Scientist: The target is a UBP-type domain-containing protein from Sporadotrichida, possibly just one domain: MGGFAAVYPKTDCPHCVPENIKPLAEMIASGKKVTDPCTQCQVGGEVWLCLTCAEVHCSRYVEGHMALHNASEGHPLVFSFADFSYWCYICDSYVIHATLNHHKEGAAECFYKQKFGAESDADAIIQKMRESKHEPKDE
The starting binder is a nanobody: EVQLVESGGGLVQAGGSLRLSCVASGIDISRLSMAWYRQPPGNERDWVATILPILTFYADSVKGRFTVSRDNAKNTLYLQMNSLEPEDTATYYCWDPANNIWGQGTLVTVSS

In silico complex, binder last:
Amino acid sequence: MGGFAAVYPKTDCPHCVPENIKPLAEMIASGKKVTDPCTQCQVGGEVWLCLTCAEVHCSRYVEGHMALHNASEGHPLVFSFADFSYWCYICDSYVIHATLNHHKEGAAECFYKQKFGAESDADAIIQKMRESKHEPKDE
Amino acid sequence: EVQLVESGGGLVQAGGSLRLSCVASGIDISRLSMAWYRQPPGNERDWVATILPILTFYADSVKGRFTVSRDNAKNTLYLQMNSLEPEDTATYYCWDPANNIWGQGTLVTVSS
Repeated sequence: MGGFAAVYPKTDCPHCVPENIKPLAEMIASGKKVTDPCTQCQVGGEVWLCLTCAEVHCSRYVEGHMALHNASEGHPLVFSFADFSYWCYICDSYVIHATLNHHKEGAAECFYKQKFGAESDADAIIQKMRESKHEPKDE
Repeated sequence: EVQLVESGGGLVQAGGSLRLSCVASGIDISRLSMAWYRQPPGNERDWVATILPILTFYADSVKGRFTVSRDNAKNTLYLQMNSLEPEDTATYYCWDPANNIWGQGTLVTVSS
């Protein structure tokens, strides 16, 4: 309800544990790409990656197929291909956690390199998103 | 060993600007999720802003006036504070939430 005004990522999410997080190497070996579309409706861009099973589904702001996936499979953690945030459906919050790890072997780092290139300036990308009036969206 | 060191605090008149720096060592922050918090005198530590790899979040009280950014070449996180108000008087801290590392803080005093 007032979550947009007070939204900041949770840092103590108890669901950021290995059994909920498929190894990134397995996702990459299977051909997962930051450009993959929603499995059900084929929309690109505004989609999430399920960190448990690697399925890609659109956000609640399109057709809500990732929310449906969470409801049916109980997989709590997702990563946005649009804004590179992590979300936990059980905590109903963005999350930052060491197990999701922001260094060289994490999903954000890997898919950042796919989408923008390894040498791209993240601060310039943030500035561009800010100029387009993009605001973080809950899931 | 990971260290975060804030600087740039000082005394400024209302309506003025300051840029705080948080220099990181022992960790590459170039796409790391980090945050700024502040502790007003005699009060609890309040969230100010968070930066993710390509996204930023701001508390309502600072939105439009403060900007978080980083300089990858200097491994430094910044907080640009514009249109400062006396209510912004606080010790400002940077934080690496994944590793739970805080800096020592830098004091900002805004006079009317």
Where do they meet?

Colleague: Numbering sequentially along each chain, the binder's CDR2 lies against target P9, D83, F84, Y94 and R130. CDR1 meets target H102, E109 and Y112, and CDR3 reaches target T11 and I96. Nothing is measured in a lab: every structure and outcome is computed.

Scientist: The first round edits the binder with L55Y. How should it rank against the start?

Colleague: Far below it in predicted binding. L55, in CDR2, rests against target D83 and P136, whereas the tyrosine version has no reliable placement. The larger ring may not fit there.

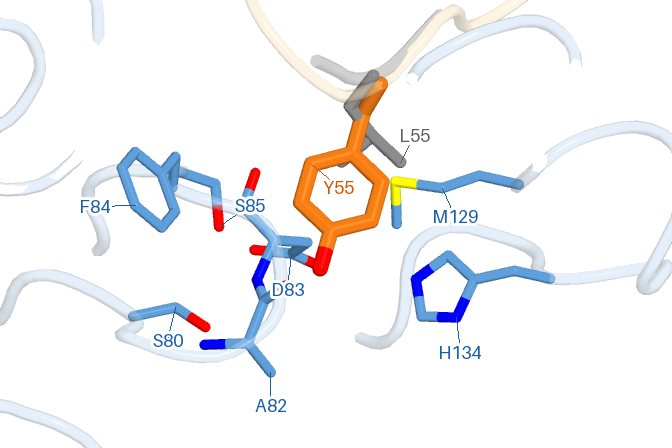
L55Y laid onto the earlier pose near target D83, F84 and S85, with the old side chain gray, the new one orange and target residues blue. In every panel, a dashed line is a polar contact in that particular model; the text follows the consensus of the predictions, so the two can differ.

Scientist: Is P53S worse at binding than the start?

Colleague: Yes, it is predicted to be far worse. This CDR2 proline only grazes target F84, A108, A122 and I126, yet with serine the docking becomes uncertain. Such light contacts don't explain the loss; perhaps proline's rigidity holds the loop in shape.

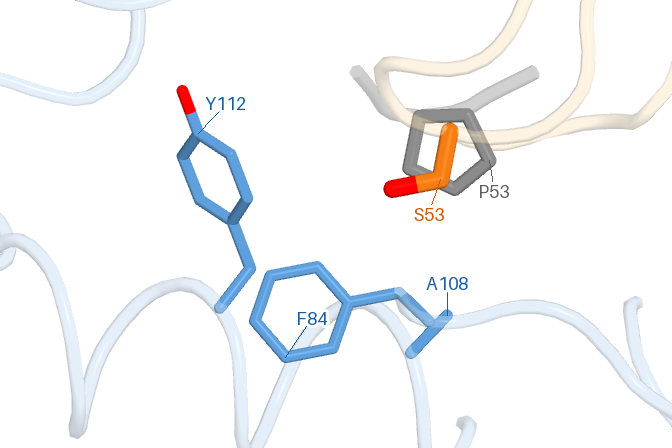
P53S beside target F84, A108 and Y112.

Scientist: True or false: R31F would outperform the start.

Colleague: True in the prediction, and it becomes the best design so far. In CDR1, arginine forms a salt bridge with target E109 and leans on Y112; phenylalanine lies against both. Binder L55 gains target Y94, although binder I51, L52 and I54 lose target I126, S85 and F116, respectively. Covering this helical surface with a ring may be worth more than a charge pair that competes with water.

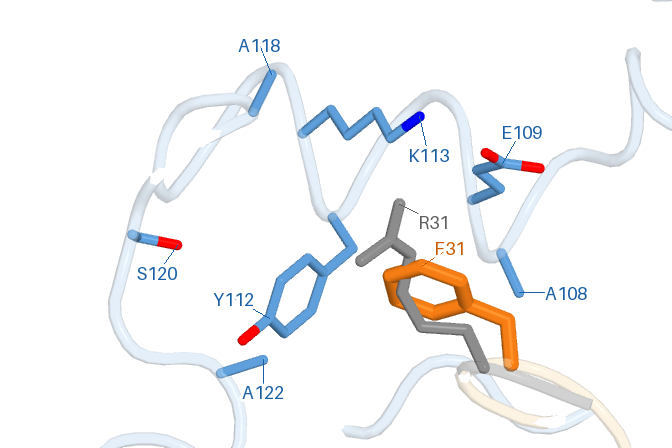
R31F beside target A108, E109 and Y112.

Scientist: Suppose someone adds L52F to that design. Is it an upgrade?

Colleague: No, a large predicted downgrade. The CDR2 leucine sits among target P9, Y94 and I96. Phenylalanine keeps P9 and I96 but trades Y94 for S85. Binder P53 gains target F84 and binder F57 gains target V7, while binder P97 loses target T11. The extra bulk seems to unsettle the surrounding fit.

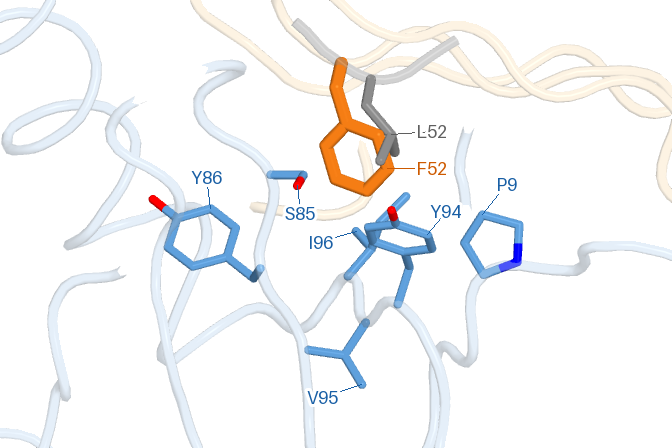
L52F among target P9, S85, Y94 and I96.

Scientist: With F57Y, does the binder still hold on as well?

Colleague: No, it is expected to hold far less well. F57, in CDR2, lies against target P9 and Y94, and tyrosine leaves no trustworthy pose. The only addition is a hydroxyl, which may be crowded or buried without a hydrogen-bond partner.

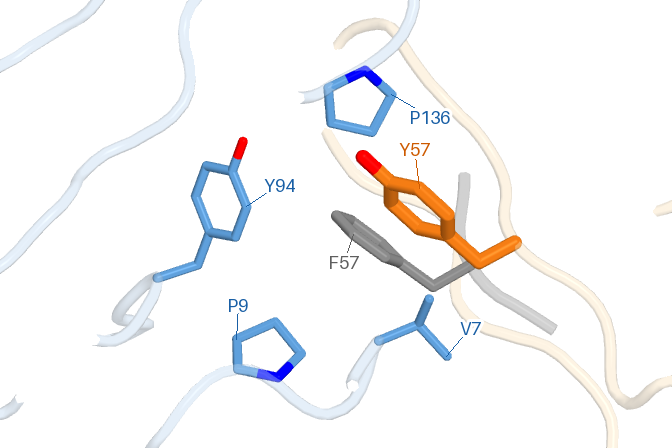
F57Y near target V7, P9, Y94 and P136.

Scientist: Where does L32A rank against the best design so far?

Colleague: Above it in predicted binding, so it is kept alongside R31F. The CDR1 leucine touches target H102, while alanine touches H103. Binder D96 and N99 in CDR3 now hydrogen-bond to that same H103, and binder P53 settles against target F84. A smaller side chain plausibly lets both CDR1 and CDR3 close in on the target's histidine loop.

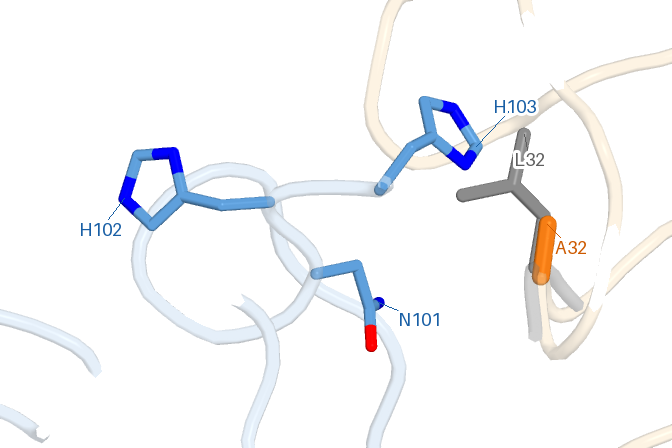
L32A beside target N101, H102 and H103.

Scientist: On this new background, does L52F make binding worse?

Colleague: Yes, far worse again in the prediction. The ring once more exchanges target Y94 for S85 while keeping P9 and I96. This time binder I54 loses its backbone hydrogen bond to target R130, and binder F57 loses target P136. The repeat suggests that leucine's shape suits this spot in either background.

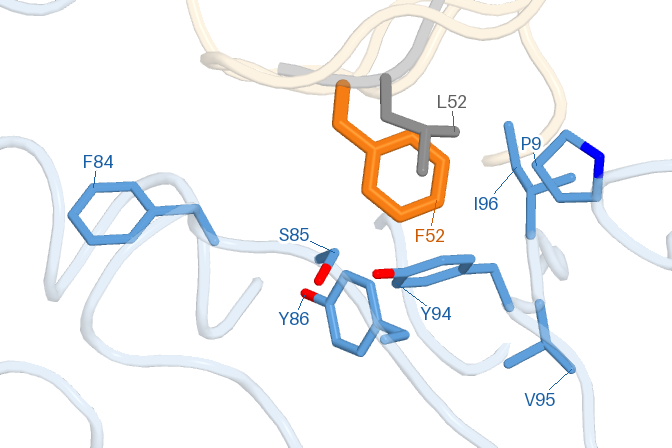
L52F near target P9, F84, S85, Y94 and I96.

Scientist: True or false: D28S would beat the best design so far.

Colleague: False, they are predicted to roughly tie, so D28 stays. This CDR1 aspartate only brushes target H103, and serine makes no lasting contact. The position appears to contribute little in this design.

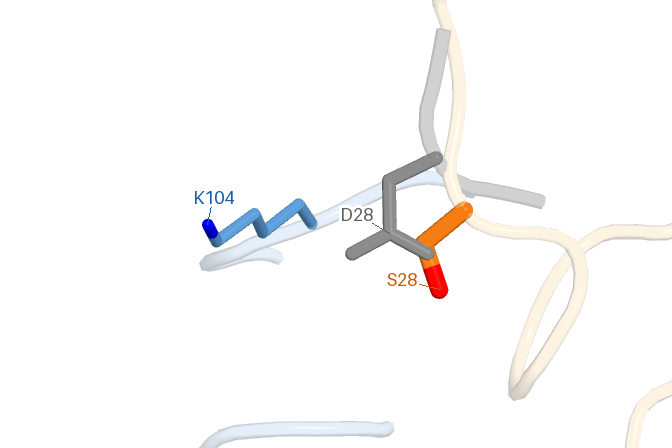
D28S near target K104.

Scientist: Would swapping in F57L be an upgrade?

Colleague: No, a steep downgrade in modelled binding. Phenylalanine touches target P9, Y94 and P136 here, and leucine drops Y94. Binder L52 also loses target P9 and Y94, while binder I54 gains target F84 and F116 but gives up its backbone hydrogen bond to R130. Being hydrophobic is apparently not enough: the ring may both reach Y94 and brace its binder neighbor L52.

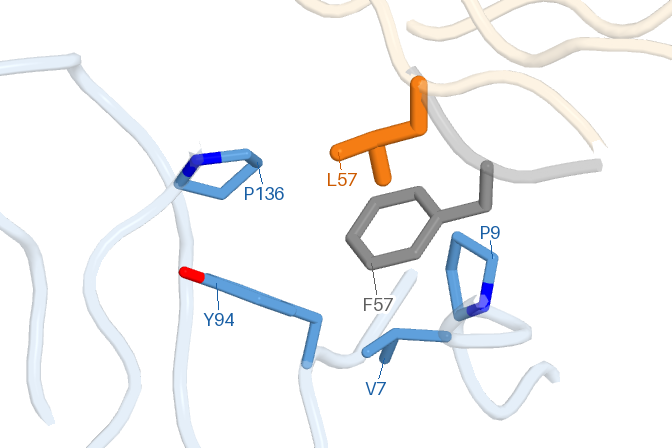
F57L among target V7, P9, Y94 and P136.

Scientist: Does the P97S variant hold the target as well as before?

Colleague: No, its predicted grip is much weaker. The CDR3 proline nestles against target T11 and I96, whereas serine merely skims target I96 and A98. In CDR2, L52 loses target P9 and Y94, and P53 loses target F84. Proline probably supplies both a nonpolar surface and a stiff backbone, which small, polar serine cannot replace.

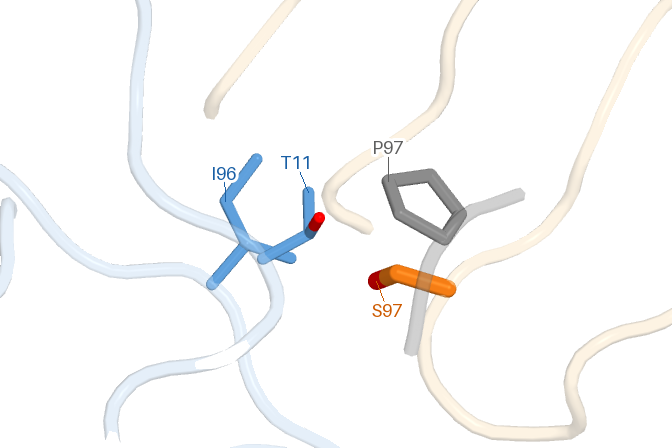
P97S beside target T11 and I96.

Scientist: How should N99L be ranked?

Colleague: Above the best design so far in predicted binding, and it joins R31F and L32A. The CDR3 asparagine hydrogen-bonds to target H103; leucine lies against that histidine instead. Binder A32 also gains a backbone-to-backbone hydrogen bond with target H102. Histidine offers a flat face as well as polar edges, and leucine may cover it at a lower cost in shedding water.

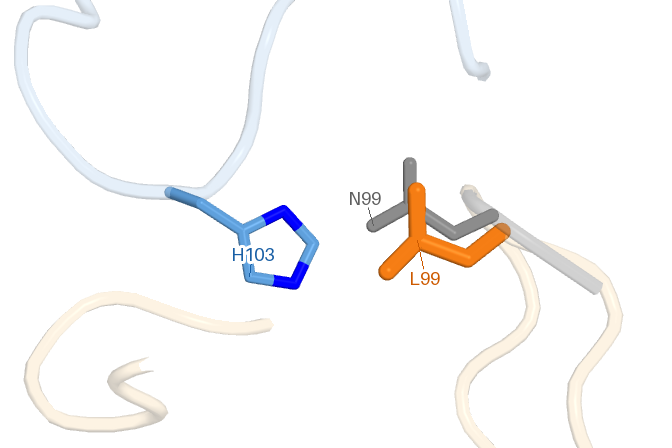
N99L beside target H103.

Scientist: Is F57G worse than that design?

Colleague: Yes, computed binding is far worse. Phenylalanine's contacts with target P9 and Y94 vanish, and glycine scarcely reaches target V7. Binder I54 gains target F84, but binder L52 again comes away from target P9 and Y94. Together with the tyrosine and leucine rounds, this points to a need for a plain aromatic ring.

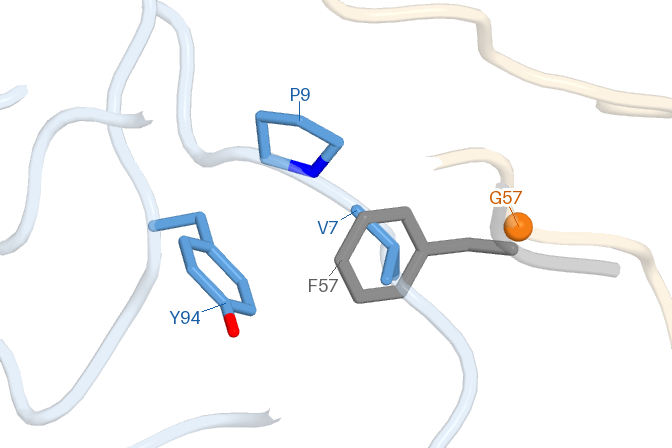
F57G near target V7, P9 and Y94.

Scientist: True or false: L55T would outperform the best design so far.

Colleague: False, it is predicted to fall far short. Leucine rests on target D83 and Y94, while threonine meets P136 instead. Binder L52 loses target P9 and Y94, although binder I54 and F57 pick up target F84 and V7, respectively. Threonine may be too short and polar, just as tyrosine may be too bulky.

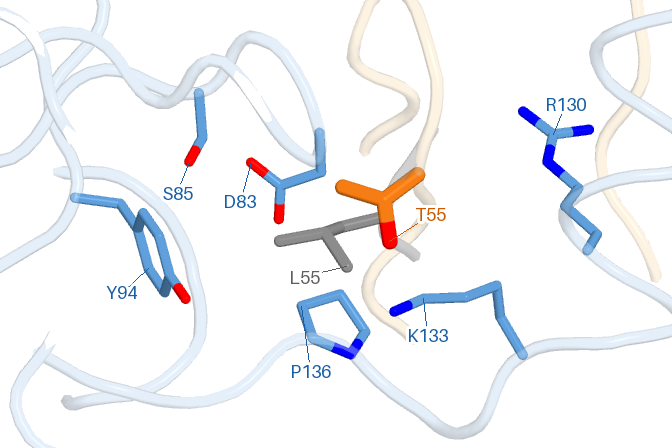
L55T among target D83, Y94 and P136.

Scientist: Suppose P53E goes in. Is that an upgrade?

Colleague: No, a large predicted downgrade. Proline now contacts target F84, and its backbone hydrogen-bonds to target R130. Glutamate keeps F84 but loses that bond, and the binder shifts position. Added flexibility and a charge beside a nonpolar ring could both contribute.

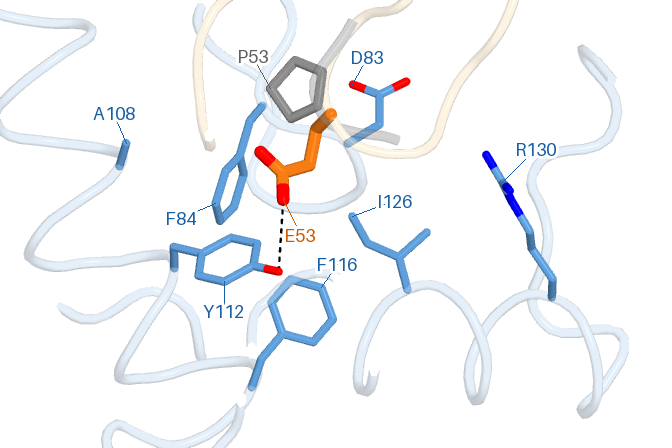
P53E among target D83, F84, Y112 and R130.

Scientist: And with P53D, does the binder hold on as well?

Colleague: No, far less well by prediction. Proline's contacts with target F84 and R130 give way to a complex with no dependable arrangement. Serine, glutamate and aspartate all fare badly, so losing the rigid, nonpolar ring is a likelier common cause than charge alone.

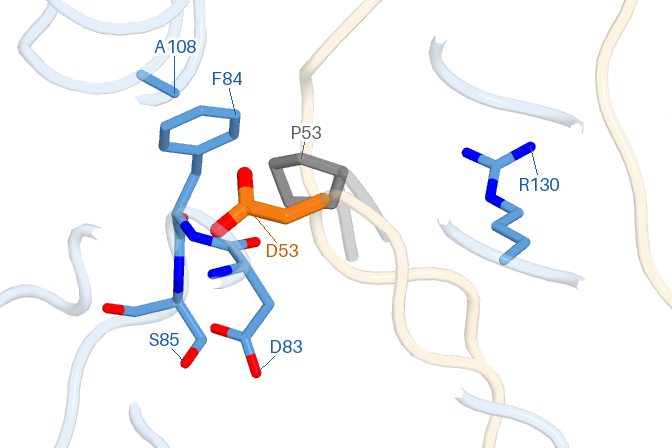
P53D laid onto the earlier pose near target D83, F84 and R130.

Scientist: Which design is best overall?

Colleague: The one carrying R31F, L32A and N99L: EVQLVESGGGLVQAGGSLRLSCVASGIDISFASMAWYRQPPGNERDWVATILPILTFYADSVKGRFTVSRDNAKNTLYLQMNSLEPEDTATYYCWDPALNIWGQGTLVTVSS
It is predicted to bind far better than the start, with a confidently modelled interface.

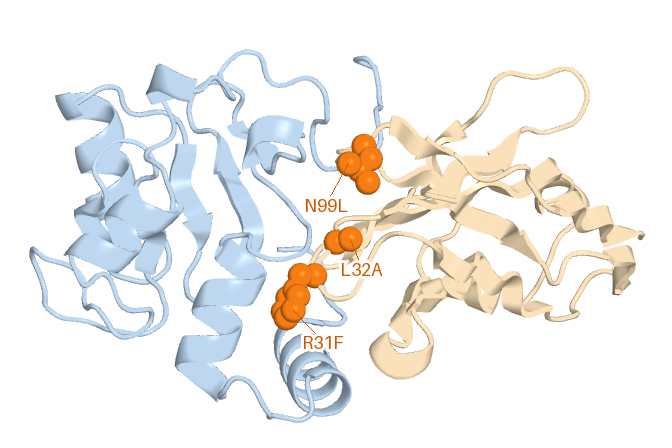
The whole final complex, with the target pale blue, the binder pale orange and the R31F, L32A and N99L side chains as orange spheres.

Scientist: So what does this target want from a binder?

Colleague: The predictions favor a closely fitted, nonpolar CDR2: leucines at 52 and 55 and phenylalanine at 57, gathered around target Y94 and extending to P9, D83 and I96. They favor proline at binder 53, against target F84, and at binder 97, against target T11 and I96. The backbone at binder 53 and 54 hydrogen-bonds to target R130.

They also favor an aromatic ring at binder 31 over target A108, E109 and Y112, a small side chain at binder 32 beside target H102, and leucine at binder 99 against target H103. Binder 28 looks more tolerant, though its aspartate forms a salt bridge with target K104 in the final model.

The edits to avoid, on these predictions, are extra bulk at 52, a bulkier or shorter polar residue at 55, a hydroxyl or a missing ring at 57, and polar or acidic replacements for the prolines.